The target is a bacterial DNA topoisomerase type IA zinc finger domain-containing protein.

Target sequence: MTETCDKCGGPMKVKRGRFGKFLACANYPQCKSVKPLTTGVACPEPGCTGQLTSRRTKRGKAFYSCSRYPDCKYAIWNKPVKQKCDGCGAPFLVEKYTKAKGAHLACPKCKWEPPKAGEAKP

Starting antibody Fv: VH: EVKLVESGGGLVKPGGSLKLSCTASGISSLPFLMSWVRQIPEKRLEWVASIRDSGYAFYPDSVKGRFTISRDNVRNILYLQMSSLRSEDTALYYCARLHDDGYWGQGTLVTVSS VL: DIVMTQAAFSNPVTLGTSASISCRSTKSLLDLPEDTFLYWYLQKPGQSPQLLIYQASNRASGVPDRFSSSGSGTDFTLRISRVEAEDVGVYYCAQLYEYPYTFGGGTKLEIK

Computed backbone of the complex, before any changes:
């Protein structure tokens, strides 16, 4: 779902700029509001109000860092997913790939993995 | 364009208290992380405190438990409450944004002397 | 705590020539995603510090291109080409990698 602009109330659009994707107000140039494109996953650092955002290294590799970077340097290589860990209660899981399992989700704190789609296991 | 102005410094006896203020102009809101840095008489810079917009704060051991950083995000004011002051706290105290878009105030002098 | 070490004085330089100022940290300041949390600040006589270089190699807004910085993990060099009279002051390196944030002792640039 598209976000609404905090300044003018209009819709926000995904745009691509020099440093990757971001949200910009559709009412440009009358409203020049911009926001970073976030994952919806809150930064786990204590007292941090940021969210994890998609970024790229200078060499083009994707990673995920706090929207308050560089003030908050929390960053991870794996894509965070807004899904609570049932094993330890961690607030998000990460996407992983292994040869044996292919693409799957895993808790970054404990080993818990959710059941695959269509499998109903506690 | 951003201007930080510190105030509240002065002469105080050991064990005393002072509250420093820093007002910001030229910005609509204080950045996520703001800091206090002091400059010791030997011209050495020492980080004193940082605070996130949430109010979560960080301190070095040298001031932890004696100093409290706080902020008013509506009025764009940064504070440093200092208590149990010691002679080694004598310094010029700067309000600062340290990171990539950084700027510093002019400083306010705190002198702790008998 | 990460200790930042600088010599107290640079070699005196003639106006218009190059100067180099070194800084060393006791711990690597390189982090994910390849950013280095090394900062340089300049304090001109009678003034407060000002940001000069952020994240090891990026000039702050308004800083002339004759200032550059390089380094790896623990060893950093600030280079000033064509030194001008206005460059006189004390140059501090600092790490903003982990708390407590720490500054070097400062290097005074001297012009002969």
């Amino acid at each position: 779902m598209t976000e609404t602009c905090d300044k003018c109330g209009g819709p926000m659009k995904v745009k691509r700029g020099r440093f990757g994707k971001f949200l910009a107000c559709a009412n440009y140039p009358q409203c020049k509001s911009v926001k970073p494109l976030t994952t919806g996953v809150a930064c786990p650092e204590p007292g941090c109000t940021g969210q994890l955002t998609s970024r790229r290294t200078k060499r083009g590799k994707a990673f995920y860092s706090c929207s308050r970077y560089p003030d908050c340097k929390y960053a991870i290589w794996n894509k965070p997913v807004k899904q609570k860990c049932d094993g330890c209660g961690a607030p998000f899981l990460v996407e992983k790939y292994t040869k044996a399992k292919g693409a799957h989700l895993a808790c970054p704190k404990c080993k818990w993995e959710p059941p695959k789609a269509g499998e109903a296991k506690p | 364009e951003v201007k930080l102005v510190e105030s509240g410094g002065g002469l105080v006896k050991p064990g005393g208290s002072l509250k420093l203020s820093c007002t910001a102009s030229g910005i609509s809101s204080l950045p996520f992380l703001m800091s206090w840095v002091r400059q010791i008489p030997e011209k050495r810079l020492e980080w004193v405190a940082s605070i996130r917009d949430s109010g979560y704060a960080f301190y070095p051991d040298s001031v932890k438990g004696r100093f409290t950083i706080s902020r008013d995000n509506v009025r764009n004011i940064l504070y440093l409450q200092m208590s149990s002051l010691r002679s080694e706290d004598t310094a010029l105290y700067y309000c600062a944004r340290l990171h990539d878009d950084g700027y510093w105030g002019q400083g306010t002098l705190v002198t702790v002397s008998s | 705590d990460i200790v930042m070490t600088q010599a107290a004085f640079s070699n005196p330089v003639t106006l218009g020539t190059s100067a180099s100022i070194s800084c060393r940290s006791t711990k690597s300041l390189l982090d994910l995603p390849e950013d280095t949390f090394l900062y340089w600040y300049l304090q001109k006589p009678g003034q407060s510090p000002q940001l000069l270089i952020y994240q090891a190699s990026n000039r702050a807004s308004g800083v002339p291109d004759r200032f550059s910085s390089s380094g790896s993990g623990t060893d950093f060099t600030l280079r000033i080409s064509r030194v001008e009279a206005e460059d006189v002051g004390v140059y501090y390196c600092a790490q903003l990698y982990e708390y407590p944030y720490t500054f070097g002792g400062g290097t005074k640039l001297e012009i002969k």

Residues are numbered sequentially along each chain, with H: and L: marking the antibody's heavy and light chains and no prefix marking the target. All structures and binding outcomes here are in silico predictions, not measurements.

The first mutant takes the starting design as its template and makes L:L32P in CDR-L1 and L:Y101S in CDR-L3. Predicted affinity decreases. In the template, L:L32 lies against A75, I76 and W77, while L:Y101 has no consistent contact with the target. The mutant cannot be placed reliably, so its contacts are unknown. Proline may bend the loop away from that hydrophobic patch, or the tyrosine may be needed to support the antibody's own loops. The template is unchanged.

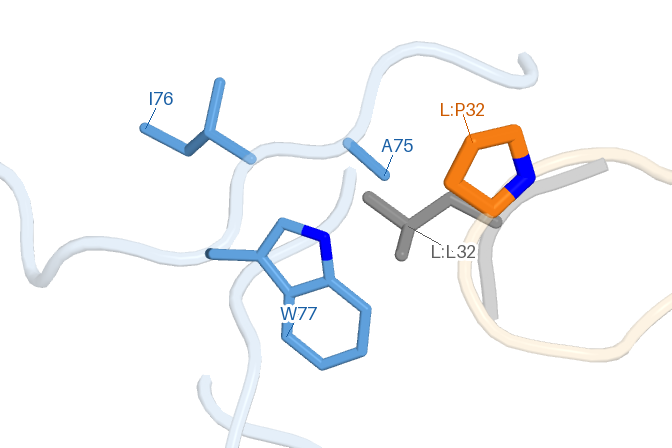
L:L32P beside A75, I76 and W77, with the old side chain in gray, the new one in orange and target residues in blue. Here and below, any dashes link polar atoms that lie close in one sampled model; the text goes by what most predictions agree on, which may be fewer bonds.

Pairing H:F32L in CDR-H1 with H:R52F in CDR-H2 is expected to reduce affinity. H:F32 rests on C48, R68 and D71, and H:R52 hydrogen bonds to the backbone of P46. Leucine gives up the aromatic ring, and a phenylalanine side chain cannot donate that hydrogen bond. Either could matter, but no dependable pose emerges to show which, and the pair is dropped.

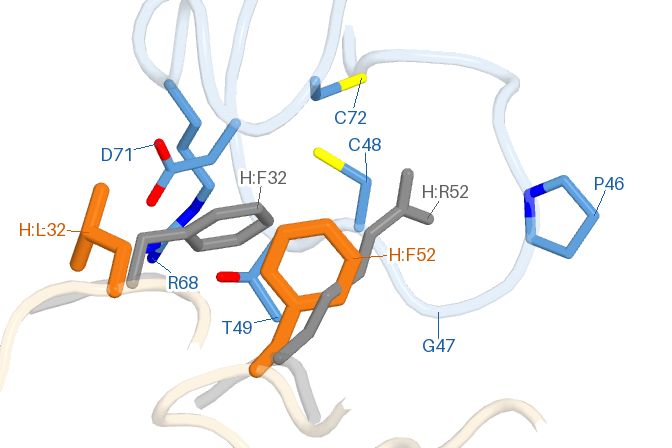
H:F32L and H:R52F with P46, G47, C48, T49, R68, D71 and C72.

The single CDR-H3 edit H:H99N leaves predicted affinity about level. The histidine packs against P70 and D71, whereas the smaller asparagine hydrogen bonds to D71. Elsewhere, L:L96 takes over from L:Y97 in making a backbone hydrogen bond to K73, and both the H:L33 backbone bond to D71 and the L:D31 salt bridge to K73 disappear. Gains and losses seem to cancel, and the template keeps its histidine.

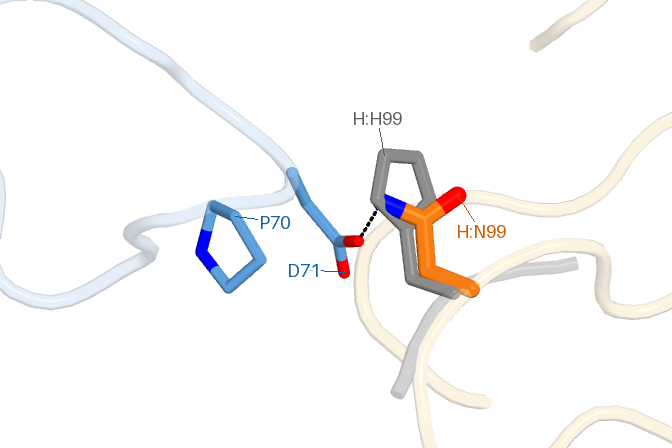
H:H99N next to P70 and D71.

Two CDR-L1 edits, L:D35N and L:F37I, are together predicted to improve binding. Asparagine preserves the aspartate's hydrogen bond and packing with Y69 while removing a negative charge. Isoleucine only grazes Y69 and K73, both of which the phenylalanine lay against. L:D31 gains a hydrogen bond to Y69, and H:R52 now reaches C72. A smaller, less acidic loop surface may let the target settle more closely, though neither edit can be credited alone. This mutant becomes the template.

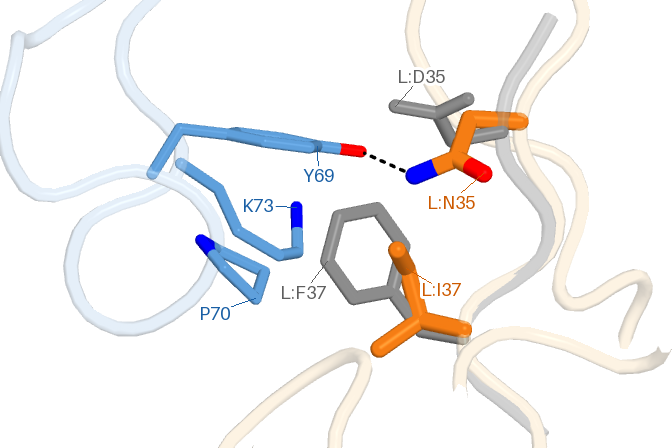
L:D35N and L:F37I near Y69, P70 and K73, with the old binder laid onto the new pose.

With H:F32Y and H:Y56P, predicted affinity decreases sharply. Tyrosine adds a hydroxyl to the ring that sits against C48, R68 and D71. Proline removes the CDR-H2 ring covering P46 and G47 and restricts the backbone. Crowding at the first site and a distorted loop at the second are both plausible, but the pose is too uncertain to tell. Neither edit is kept.

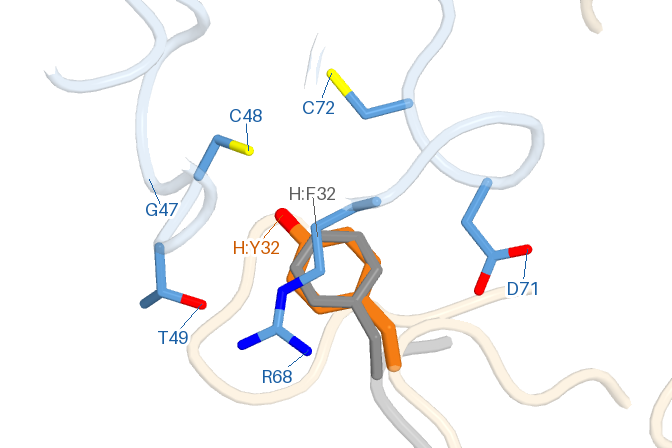
H:F32Y among G47, C48, T49, R68, D71 and C72.

The CDR-L3 pair L:L96D and L:Y97N is computed to be unfavorable. L:L96 hardly meets K73, while the aspartate makes both a salt bridge and a backbone hydrogen bond to it. However, the asparagine loses the tyrosine's packing and backbone bond with the same lysine. In the heavy chain, H:H99 gains a hydrogen bond to D71, but H:D53 loses its hydrogen bond to T49 and its salt bridge to R68. The new charge pair apparently does not cover these losses, so the template stays.

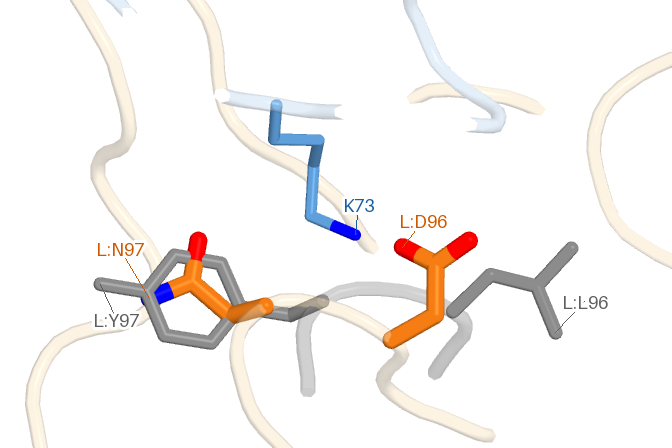
L:L96D and L:Y97N around K73.

H:F32H on its own is expected to enhance affinity greatly. Where phenylalanine touches C48, R68 and D71, histidine lies against R68 only, and H:R52 gains packing with G47 and C48. The improvement comes even though the salt bridge from H:D53 to R68 and the packing of H:H99 on D71 are lost. A smaller, polar ring probably suits these charged surroundings and may leave room for the arginine to settle against the target loop. The edit enters the template.

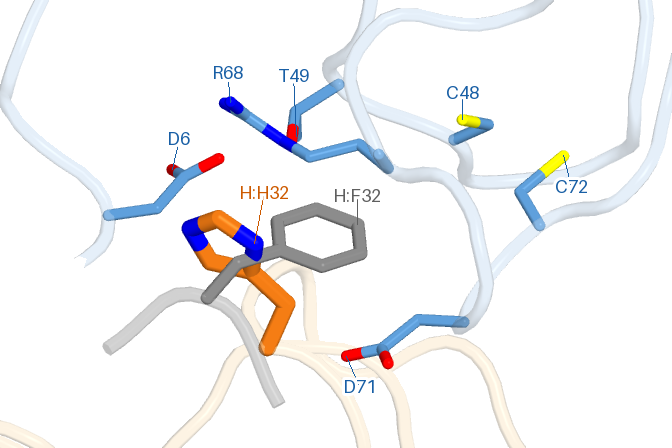
H:F32H with D6, C48, T49, R68, D71 and C72.

L:I37L is computed to be neutral. In the current template the isoleucine rests against K73, and leucine does the same, with some added packing between L:N35 and Y69. The branching of this side chain appears to matter little, and isoleucine is retained.

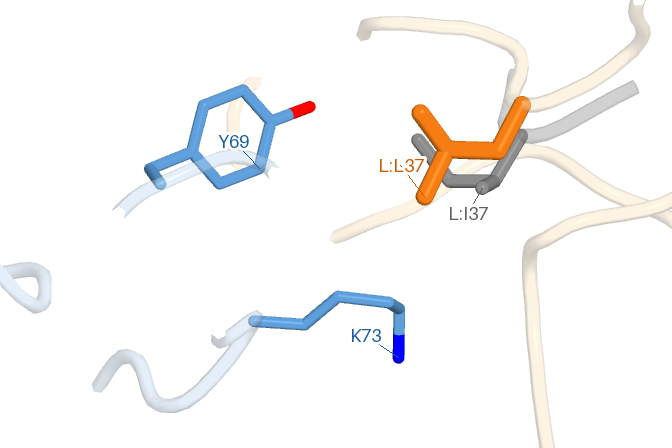
L:I37L beside Y69 and K73.

Predicted affinity increases with the adjacent CDR-L1 edits L:L32M and L:P33H. Methionine covers the same patch as leucine: F63, A75, I76 and W77. Histidine keeps the proline's contacts with F63 and Y69, extends to R55 and S65, and hydrogen bonds to S65. Next door, L:E34 now lies against K58 and bonds to its backbone, while H:H99 gains a hydrogen bond to K73 as L:Y97 loses its backbone one. The wider hold on the target's strands is a likely explanation, although the edits are not tested separately. Both are carried forward.

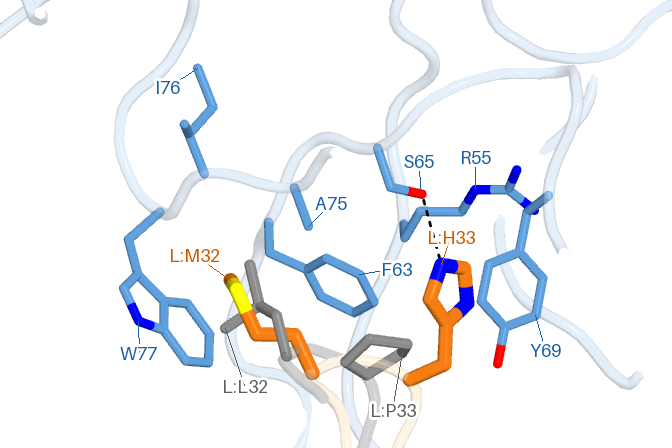
L:L32M and L:P33H against R55, F63, S65, Y69, A75, I76 and W77.

Restoring two starting residues, through H:H32F and L:N35D, is predicted to impair binding. Aspartate hydrogen bonds to Y69 just as asparagine does. Phenylalanine spreads beyond R68 to C48, D71 and C72, and the salt bridge from H:D53 to R68 returns. Yet H:R52 loses contact with G47, H:D53 its packing on T49, and H:H99 its bond to K73. This fits the idea that the larger ring makes contacts at its neighbors' expense, though the added charge may contribute. The template is unchanged.

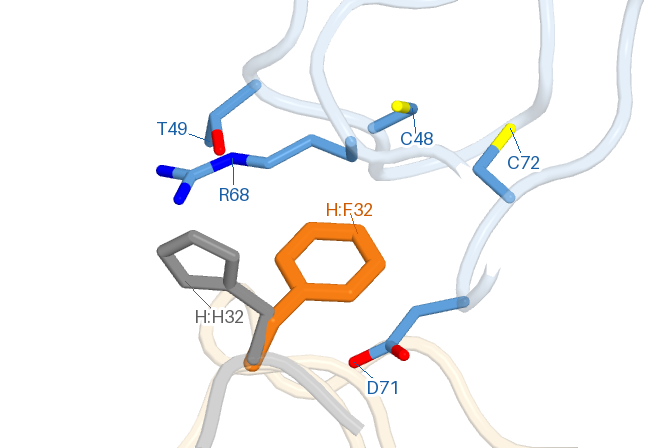
H:H32F with C48, T49, R68, D71 and C72.

A mutant combining H:H32F with H:Y56K is far less likely to bind, by the model. Phenylalanine again adds C48 and D71 to the contact with R68, and this time H:R52 loses its packing on G47, C48 and C72. Lysine still lies along P46 and G47, but it offers a flexible, charged chain in place of a flat ring, and it may repel the nearby H:R52. Both edits are discarded.

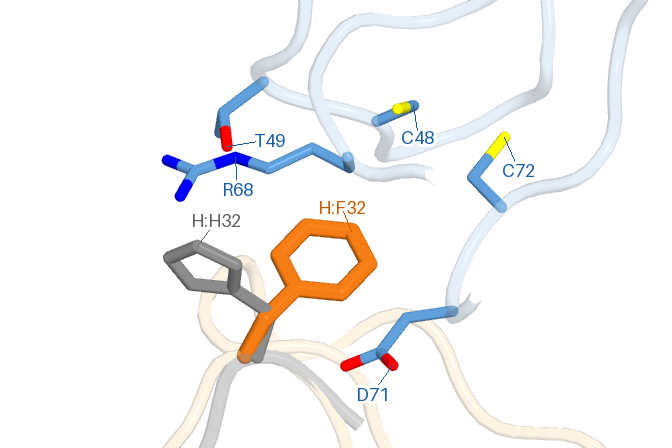
H:H32F near C48, T49, R68, D71 and C72.

L:E34Q with L:Y97W makes little difference to predicted affinity. Glutamine reproduces the glutamate's packing on T57 and K58 and its bond to the K58 backbone, which suggests that the charge is dispensable. Tryptophan, like the tyrosine in this template, only brushes K73, so its larger ring finds little to do. The template remains.

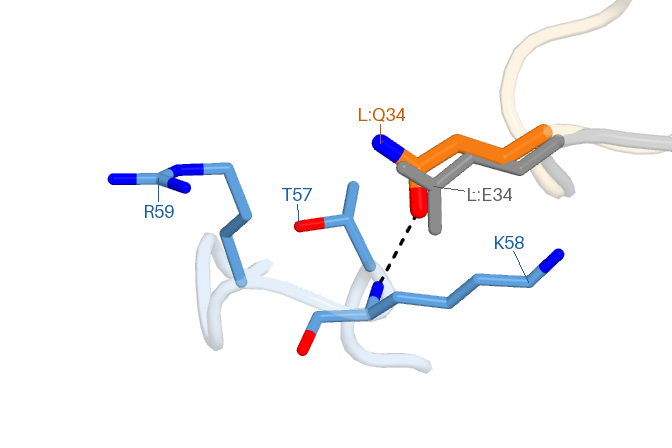
L:E34Q beside T57, K58 and R59.

The pair H:R52H and L:H33E is computed to be strongly unfavorable. Glutamate forms a salt bridge with R55 and keeps the S65 hydrogen bond and the packing on F63 and Y69. The new histidine, however, barely reaches G47, giving up the arginine's bond to the P46 backbone and its contacts with C48 and C72. H:D53 also loses packing on T49, and H:H99 loses its bond to K73 as L:Y97 regains a backbone one. The contacts point to the shortened H:52 side chain as the likelier cause, without proving it. Neither edit is adopted.

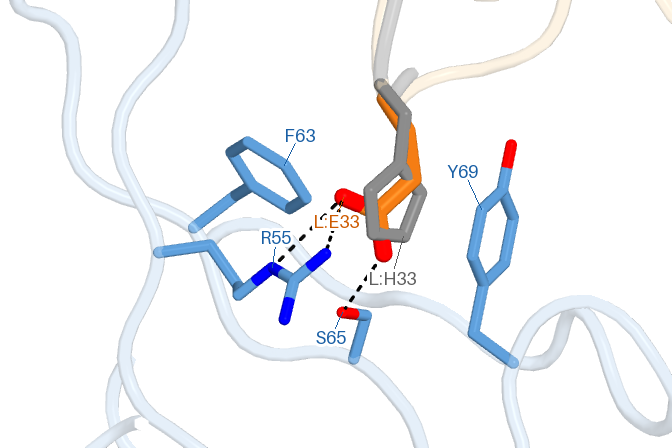
L:H33E with R55, F63, S65 and Y69.

Predicted affinity holds steady with L:I37V. Valine packs against K73 as isoleucine does, and L:Q55 picks up a hydrogen bond to Y69. Valine, leucine and isoleucine thus look interchangeable here, and the template keeps isoleucine.

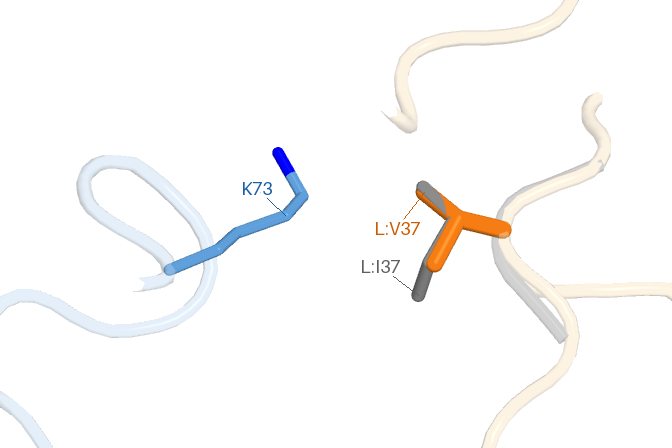
L:I37V next to K73, with the old binder laid onto the new pose.

H:Y56F together with H:R97E is expected to reduce affinity. Phenylalanine preserves the tyrosine's packing on P46 and G47. At the base of CDR-H3, the arginine's salt bridge with D71 gives way to a glutamate close to that same acidic residue. The H:L33 backbone bond to D71 is also lost, although H:D53 pairs with R68 again. Charge repulsion is the most natural reading, and the pair is set aside.

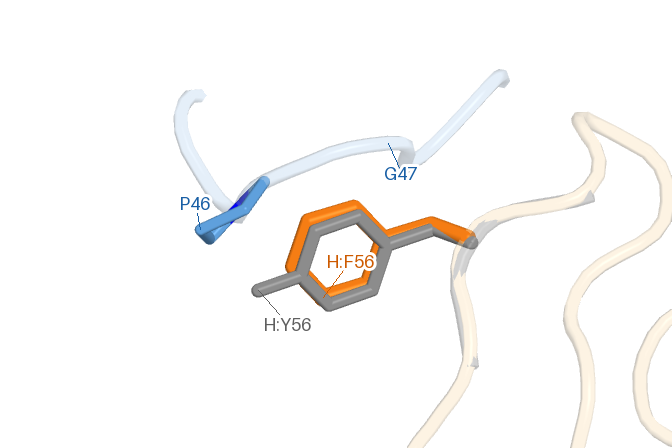
H:Y56F over P46 and G47, with the old binder laid onto the new pose.

H:R52F with L:H33F is predicted to impair binding severely. Both edits remove a hydrogen-bonding side chain: the arginine bonds to the P46 backbone and lies along G47, C48 and C72, and the histidine bonds to S65 amid R55, F63 and Y69. The model finds no reliable placement for the mutant, so the loss cannot be assigned to one site. The template stands.

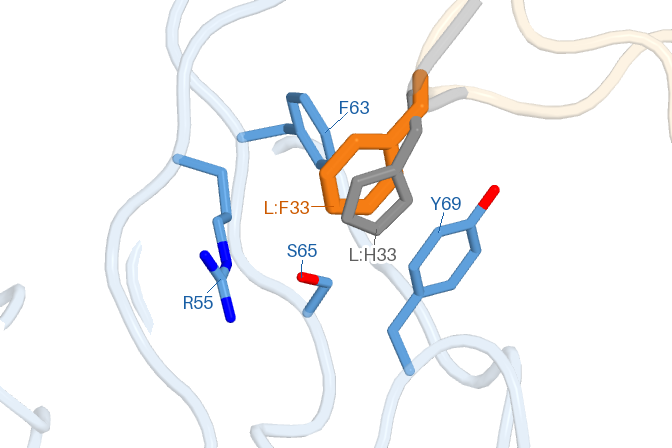
L:H33F with R55, F63, S65 and Y69.

Predicted affinity decreases with H:D53V and L:D31S. The aspartates hydrogen bond to and pack against T49 and Y69, respectively, and their replacements scarcely touch those partners. Valine has no polar side-chain group, and serine is probably too short. L:Q55 steps in to contact Y69, but H:R52 loses its packing on G47 and C72. Both aspartates stay.

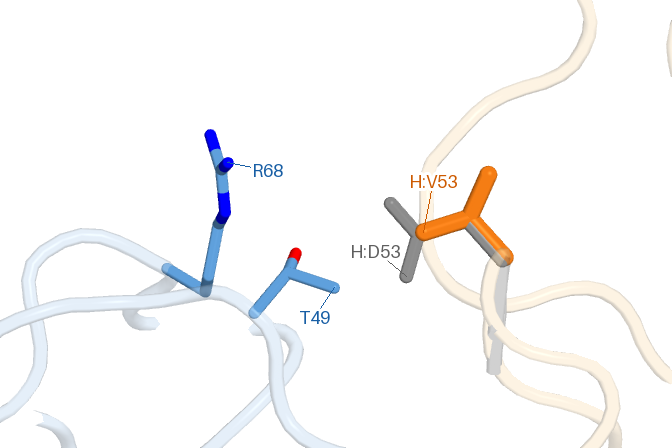
H:D53V beside T49 and R68.

The best design is the standing template, which carries H:F32H, L:L32M, L:P33H, L:D35N and L:F37I. Its interface is modelled with confidence, and it is much more likely to bind than the starting design, by the model.

Final sequences: VH: EVKLVESGGGLVKPGGSLKLSCTASGISSLPHLMSWVRQIPEKRLEWVASIRDSGYAFYPDSVKGRFTISRDNVRNILYLQMSSLRSEDTALYYCARLHDDGYWGQGTLVTVSS VL: DIVMTQAAFSNPVTLGTSASISCRSTKSLLDMHENTILYWYLQKPGQSPQLLIYQASNRASGVPDRFSSSGSGTDFTLRISRVEAEDVGVYYCAQLYEYPYTFGGGTKLEIK

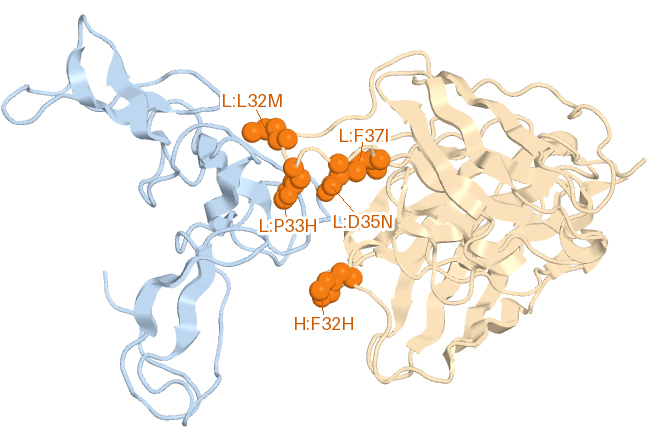
The whole final complex, with the target in pale blue, the binder in pale orange and side chains that differ from the start as orange spheres.

On the heavy chain, the predictions favor a close fit to the target loops spanning P46 to T49 and R68 to K73. The clearest preference is for histidine over phenylalanine at H:32, beside R68. They also favor a long hydrogen-bond donor at H:52 for the P46 backbone, an aromatic ring at H:56 over P46 and G47, an acceptor at H:53 for T49, and a positive charge at H:97 facing D71, though these are inferred from paired edits. H:99 accepts histidine or asparagine.

On the light chain, the predictions favor a flexible hydrophobic side chain at L:32 against F63, A75, I76 and W77, and a polar ring at L:33 that reaches S65. Y69 is served by hydrogen-bonding residues at L:31 and L:35. L:34 can be glutamate or glutamine, and L:37 needs only a modest aliphatic side chain against K73.

The models argue against replacing H:R52 with a ring, placing an acid next to D71, or introducing proline at L:32 or H:56, with the caveat that each of these came with a second edit. A new salt bridge is no guarantee either: those made to K73, R55 and R68 all appear in mutants with lower predicted affinity, where other contacts were lost.